Q: The target is a nitroreductase domain-containing protein from Pseudoalteromonas, with this sequence: MNMFSNERLAVAMRERRAIKHFEPSFVIPEGDRKHILSFATELDLGFNMPPLRICRVSDMALREQIKEVGFQQPQHTGASELWVVCIDTKALSTKEAEHARTQAMFYGAAYSQALMLGAASLGYDSCPMIGFQFGPVGELISLPESYVLCNFVVMGKRKKAPLTRGSKLAIEDVLFTDELV

The starting minibinder is: DDDDDKRELVRQLRPLLEEFQRDLARGNYNEEIMRQLARLAAEYDQRFGDDDYDEDDQVVERVFDIFQ

The two are predicted to dock like this:
């Protein structure tokens, strides 16, 4: 019997950081990209036809254009991989645009976390990103009409150690029973 | 010289960051300050981003944390 190790999951959760500065020449091999992707494609969120769609942005000229509409953040061009996480709203339970976007962002975040833990399990760094102009990025990647662009996940190998982590929340500051007071 | 330019960028960034964070705390997203922060942080990163971290880098990293 093979049991999933609590300790290895806990280490991944503690050690993964939102990395901003990556080794620019570092390449994540295709086999590892497929393994990372499998963490999201095997994630059960209750869909009969899973709605996850990813645009892998490999063209550096396109990366530079995305950086221009993403507050010049260094991850856009410095990371080995830039994956645009999208949800095809045809698979969602609502046809109302605002409700569809809300659901899409919810599911996109879940898939994105699976990708980042998958990257960490293979020894790669990652950063989730939402700080960009959604309309312009959608135009740059020819976003289909039924897709919601959720966020980016960048992956690679850190060039610099991250700054010391900020405060951690204690359980009693996060978990309340029946009322949030 | 480069050290003077680096300090001048930090001198500009720090008060803008503080004002932007005060605005956020009041529920206000100040786009004009945001654009200035992005421009100055990008210049800092382009000119000095390959250096090892020092105290001046912390302001720029906090700006990029906000934009993430």
């Amino acid at each position: 019997m093979n049991m999933f190790s609590n300790e290895r999951l806990a280490v991944a959760m503690r050690e993964r950081r939102a990395i901003k500065h990556f080794e620019p020449s570092f390449v994540i091999p295709e086999g590892d990209r497929k393994h990372i992707l499998s963490f999201a494609t095997e994630l059960d969120l209750g869909f009969n036809m899973p709605p996850l769609r990813i645009c892998r942005v490999s063209d550096m000229a396109l990366r530079e254009q995305i950086k221009e509409v993403g507050f010049q953040q260094p991850q856009h061009t410095g990371a080995s991989e830039l994956w645009v996480v999208c949800i095809d709203t045809k698979a969602l339970s609502t046809k109302e645009a605002e409700h569809a976007r809300t659901q899409a962002m919810f599911y996109g975040a879940a898939y994105s976390q699976a990708l980042m833990l998958g990257a960490a399990s293979l020894g790669y760094d990652s950063c989730p990103m939402i700080g960009f102009q959604f309309g312009p990025v959608g135009e740059l990647i020819s976003l289909p009409e039924s897709y919601v662009l959720c966020n980016f996940v960048v992956m690679g190998k850190r060039k610099k150690a991250p700054l010391t982590r900020g405060s951690k929340l204690a359980i009693e500051d996060v978990l309340f029973t029946d009322e949030l007071v | 010289d480069d050290d003077d330019d680096k300090r001048e960028l930090v001198r500009q960034l720090r008060p803008l960051l503080e004002e932007f964070q005060r605005d956020l705390a009041r529920g206000n997203y100040n786009e004009e300050i945001m654009r200035q922060l992005a421009r100055l942080a990008a210049e800092y990163d382009q000119r000095f981003g390959d250096d090892d971290y020092d105290e001046d880098d912390q302001v720029v990293e906090r700006v990029f944390d906000i934009f993430q």

All structures and outcomes here are computed rather than measured, with each effect inferred by comparing predicted interfaces.

The first candidate changes the binder from D to S at position 50 and from F to V at position 64. Would dropping it mean missing a better binder?

A: No, drop it; predicted binding declines. In the starting binder, loop residue D50 forms a salt bridge with the target's K159, and F64 in helix 3 rests against the target's K20, Q73 and P74. With both replacements, the binder cannot be placed reliably. Serine lacks the charge and valine offers much less surface, so either could be responsible. The starting design remains the current lead.

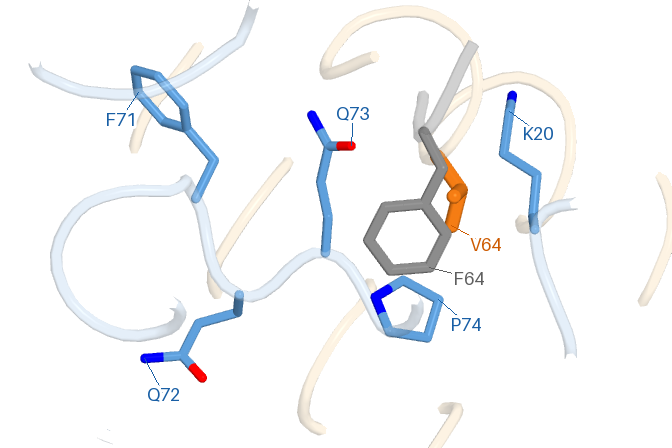
F to V at position 64 is shown near the target's K20, Q73 and P74, with the old side chain gray, the new one orange and target residues blue. Each close-up shows one of several predicted models, with close polar atoms joined by dashes; the text counts only contacts that most of the models share.

Q: Does binding get worse or better with A to G at position 38?

A: Better, the prediction says. A38, in helix 2, lies against the target's F71, whereas glycine only grazes F71 and Q72. Elsewhere, the binder's Y53 gains a hydrogen bond to the backbone of target A161, and its F64 gains contact with target H21. Removing the methyl group may let the binder settle differently. This candidate becomes the current lead.

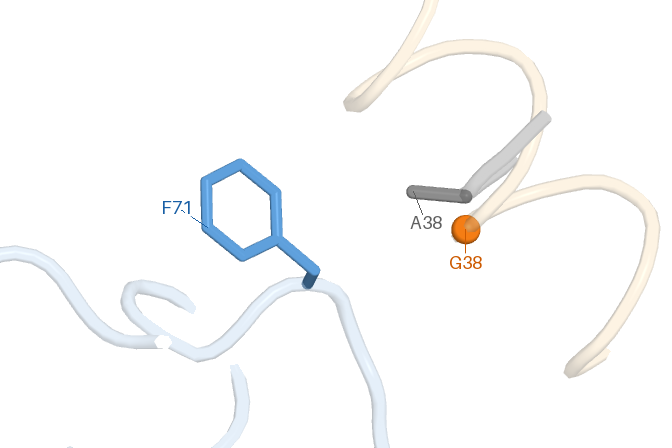
A to G at position 38 is shown beside the target's F71.

Q: Does D to N at position 45 improve binding?

A: No, it makes predicted binding worse. Both side chains at this helix 2 position merely brush the target's H21 and P74, but the contacts just gained by the binder's Y53 and F64 disappear. Losing the charge may shift how the binder sits, though the local contacts do not show why. D45 stays.

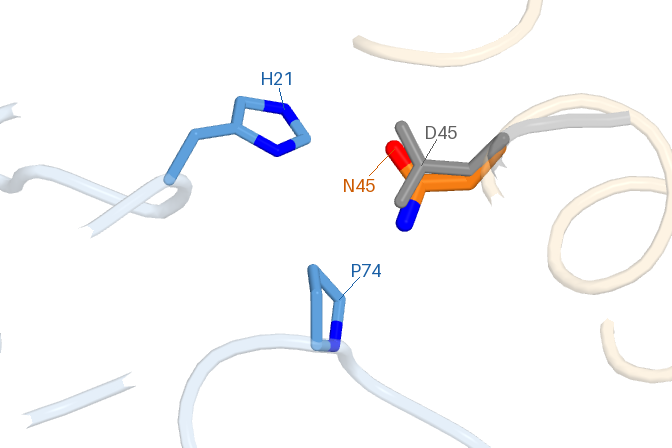
D to N at position 45 is shown with the target's H21 and P74.

Q: Predict the consequence of D to E at position 51 for target engagement.

A: Probably no change in modelled engagement. This loop residue sits at the fringe of the target's K159 and K160. Glutamate keeps the negative charge, and its extra length brings no firmer contact with either lysine, so D51 is retained.

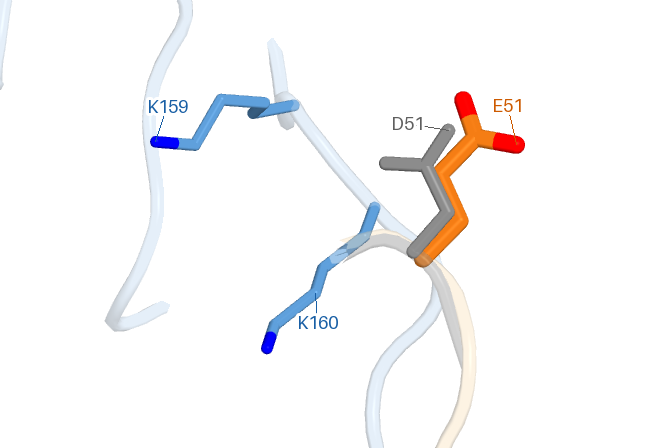
D to E at position 51 is shown with the target's K159 and K160.

Q: How would you characterise the impact of R to Q at position 39 on the bound state?

A: Its predicted stability is essentially unaltered. Arginine and glutamine alike make only glancing contact from helix 2 with the target's Q72. The binder's F64 loses its contact with target Q73, at no evident cost. The current lead keeps R39.

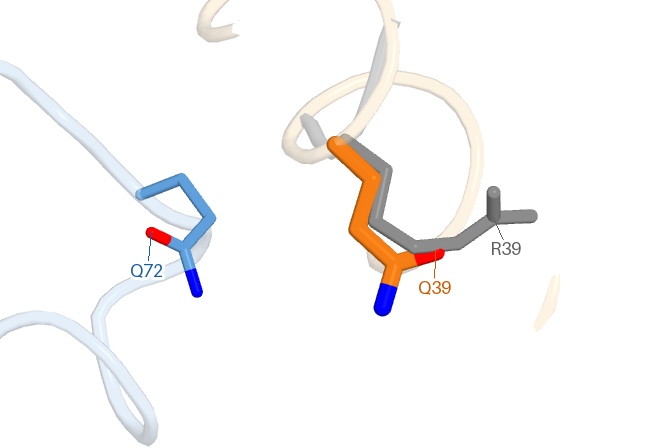
R to Q at position 39 is shown beside the target's Q72.

Q: If I leave out R to M at position 39, do I miss a better binder?

A: No, it is predicted to bind about the same. Methionine does settle against the target's Q72, which arginine hardly meets, but a nonpolar contact with a polar residue may be worth little here. The replacement is not carried forward.

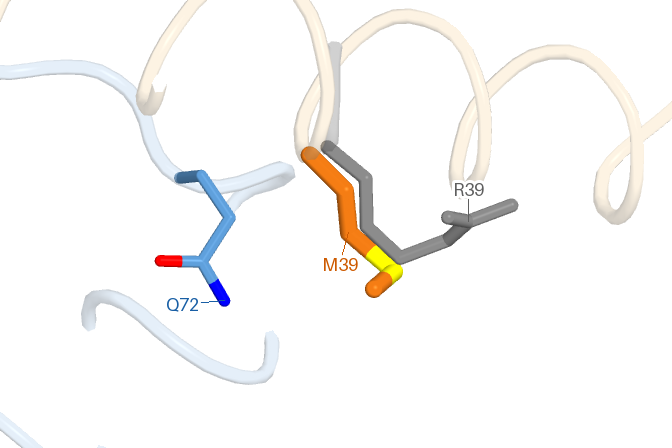
R to M at position 39 is shown beside the target's Q72.

Q: Is binding worse or better with E to N at position 61 together with Q to D at position 68?

A: Far worse, according to the prediction. E61, in helix 3, hydrogen-bonds to the target's H21 and leans on H21 and L163. The binder's last residue, Q68, hydrogen-bonds to target K20 and the backbone of P128, and nestles against K20 and C127. Its own backbone also bonds to target Q73 and the backbones of I130 and G131.

After the replacements, no dependable bound arrangement emerges. Both new side chains are shorter and may fall short of their partners, and aspartate also lacks glutamine's hydrogen-bond donor. The damage cannot be assigned to either alone, and both are discarded.

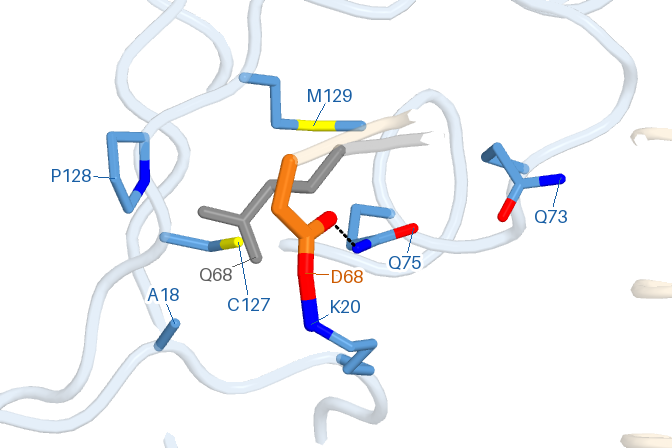
Q to D at position 68 is shown among target residues including K20, Q73, C127 and P128.

Q: Does F to L at position 67 improve binding to the target?

A: Yes, predicted binding improves. Like phenylalanine, leucine in this part of helix 3 presses against the target's F71 and Q73 and makes a backbone hydrogen bond to Q73. Meanwhile, the binder's F64 loses contact with target Q73. The contacts do not explain the gain, although a smaller hydrophobic side chain may fit more comfortably. L67 joins G38 in the current lead.

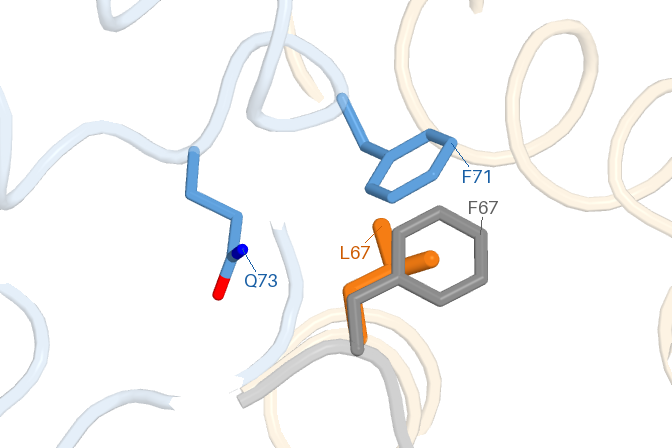
F to L at position 67 is shown with the target's F71 and Q73.

Q: What do you expect Q to T at position 46 to do to target engagement?

A: No real change is expected. Q46, in helix 2, only skims the target's K67, and the shorter threonine has no consistent target contact. There seems to be little to lose here, and Q46 stays.

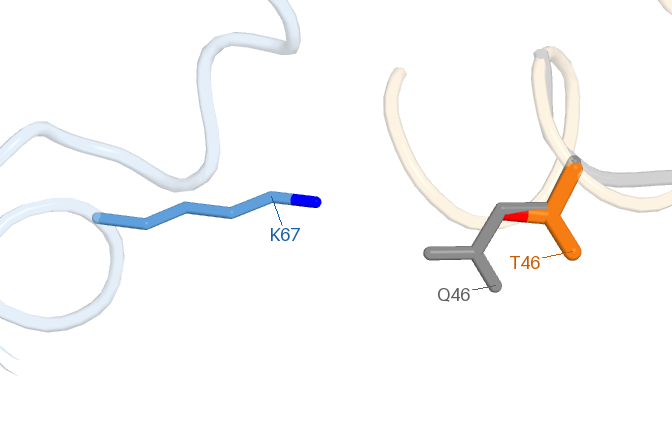
Q to T at position 46 is shown near the target's K67.

Q: How is the bound state affected by E to M at position 31 combined with F to W at position 64?

A: It is predicted to be stabilised. Position 31, in helix 2, contacts the target's F71 and Q133 before and after, but methionine may suit the aromatic ring better than a charged glutamate does. At position 64, tryptophan keeps target K20 and P74, gives up H21, and adds Q72 and Q73, plausibly because its larger ring covers more of that surface. Neither replacement is tested alone, so the credit belongs to the pair, and both enter the current lead.

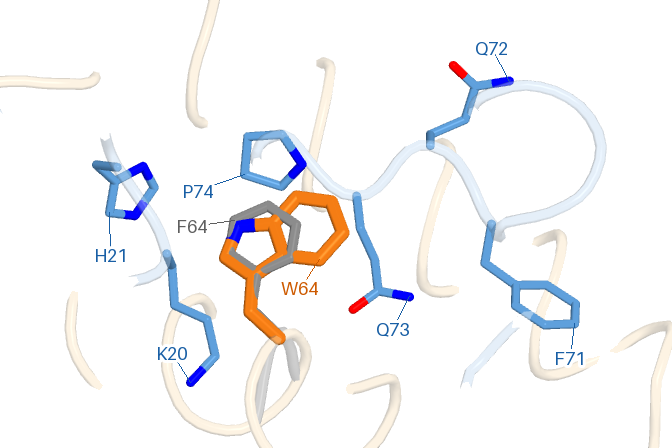
F to W at position 64 is shown with the target's K20, H21, F71, Q72, Q73 and P74.

Q: Suppose I drop R to D at position 39. Am I passing over a better binder?

A: No, computed binding is about the same. Aspartate, like arginine, scarcely reaches the target's Q72. Tolerance of a full charge reversal suggests that charge matters little at this position. The current lead is unchanged.

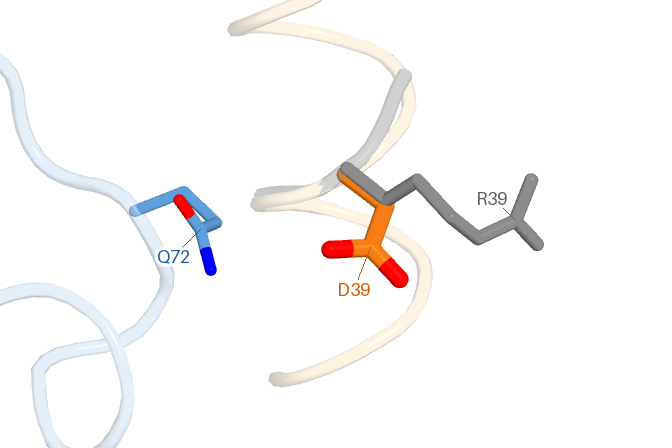
R to D at position 39 is shown beside the target's Q72.

Q: Which way does binding go with R to Y at position 39, worse or better?

A: Most likely neither, going by the prediction. Tyrosine makes fuller contact with the target's Q72 than arginine does, but as with methionine, that brings no clear benefit. An added contact need not make a better interface, and R39 remains.

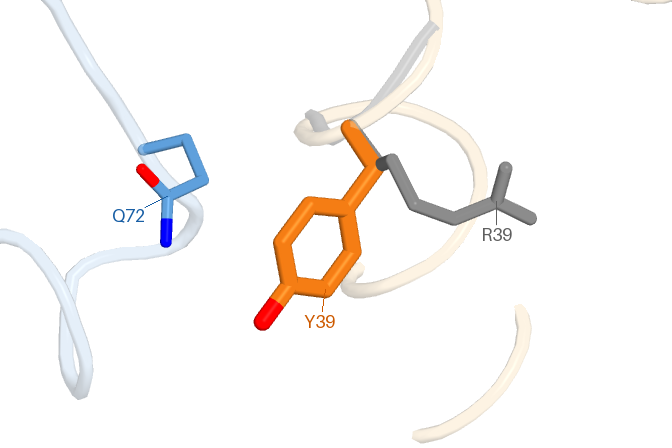
R to Y at position 39 is shown beside the target's Q72.

Q: Does R to E at position 35 strengthen binding?

A: No, it is predicted to be roughly neutral. Either residue lies against the target's F71 from helix 2. The contact may rely on the hydrocarbon stretch that both side chains have, more than on their oppositely charged tips. R35 is kept.

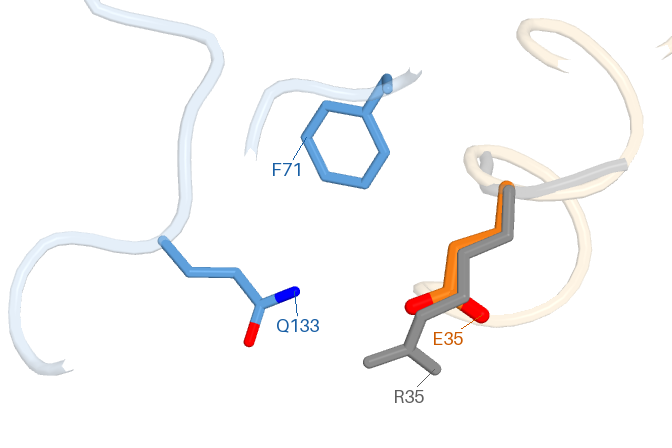
R to E at position 35 is shown with the target's F71 and Q133.

Q: Predict how D to E at position 51 affects engagement, this time in the current lead.

A: Again, modelled engagement probably does not change. Aspartate lightly brushes the target's K159 and K160, while glutamate brushes only K160. Having opposite charges nearby does not guarantee a salt bridge. D51 stays.

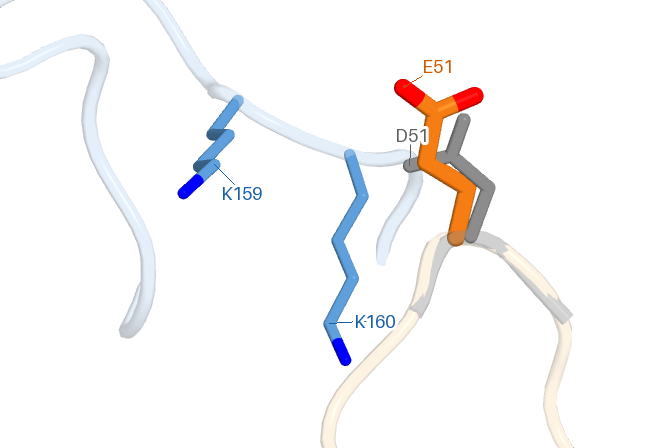
D to E at position 51 is shown near the target's K159 and K160.

Q: How would you describe the effect of D to E at position 50 on the bound state?

A: Its computed stability is about the same. In the current lead, D50 hydrogen-bonds through its backbone to the target's K160 and no longer shows the starting salt bridge to K159. Glutamate preserves that bond, as is reasonable for a main-chain interaction, and is not adopted.

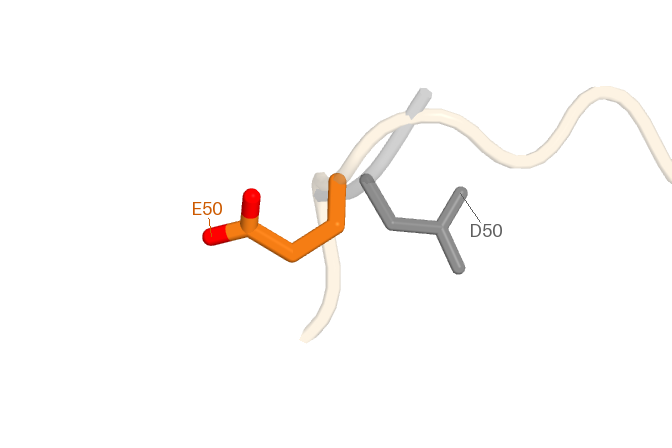
D to E at position 50 is shown, with no target residue close enough to be drawn.

Q: Which design is best overall?

A: It is the one carrying E to M at position 31, A to G at position 38, F to W at position 64 and F to L at position 67. It is predicted to bind far better than the starting design, and its interface is modelled with confidence.

Its sequence is: DDDDDKRELVRQLRPLLEEFQRDLARGNYNMEIMRQLGRLAAEYDQRFGDDDYDEDDQVVERVWDILQ

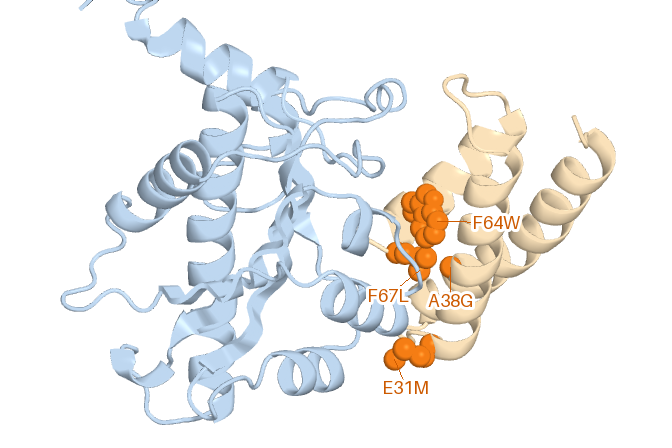
The whole final complex is shown with the target pale blue, the binder pale orange and the side chains that differ from the start as orange spheres.

Q: What does this target want from a binder?

A: The predictions favor nonpolar surface around the target's F71, supplied by the binder's M31, M34 and L67, with R35 alongside. Bigger is not always better there: glycine is preferred to alanine at position 38, and leucine to phenylalanine at 67. At position 64, they favor a large aromatic ring across target K20 and Q72 to P74, although the evidence for positions 31 and 64 comes only from paired replacements.

The favored design also keeps a polar network. Binder E61 bonds to target H21, D65 pairs with target K20, and Q68 ties into target K20, Q73 and the backbone of P128, I130 and G131. Binder D50, Y53 and Q58 hold the target loop containing K160, A161 and L163.

The predictions argue against asparagine at position 45, serine at 50 combined with valine at 64, and especially shortening E61 and Q68 together. The replacements tried at positions 35, 39, 46 and 51 are tolerated but offer no expected gain in binding.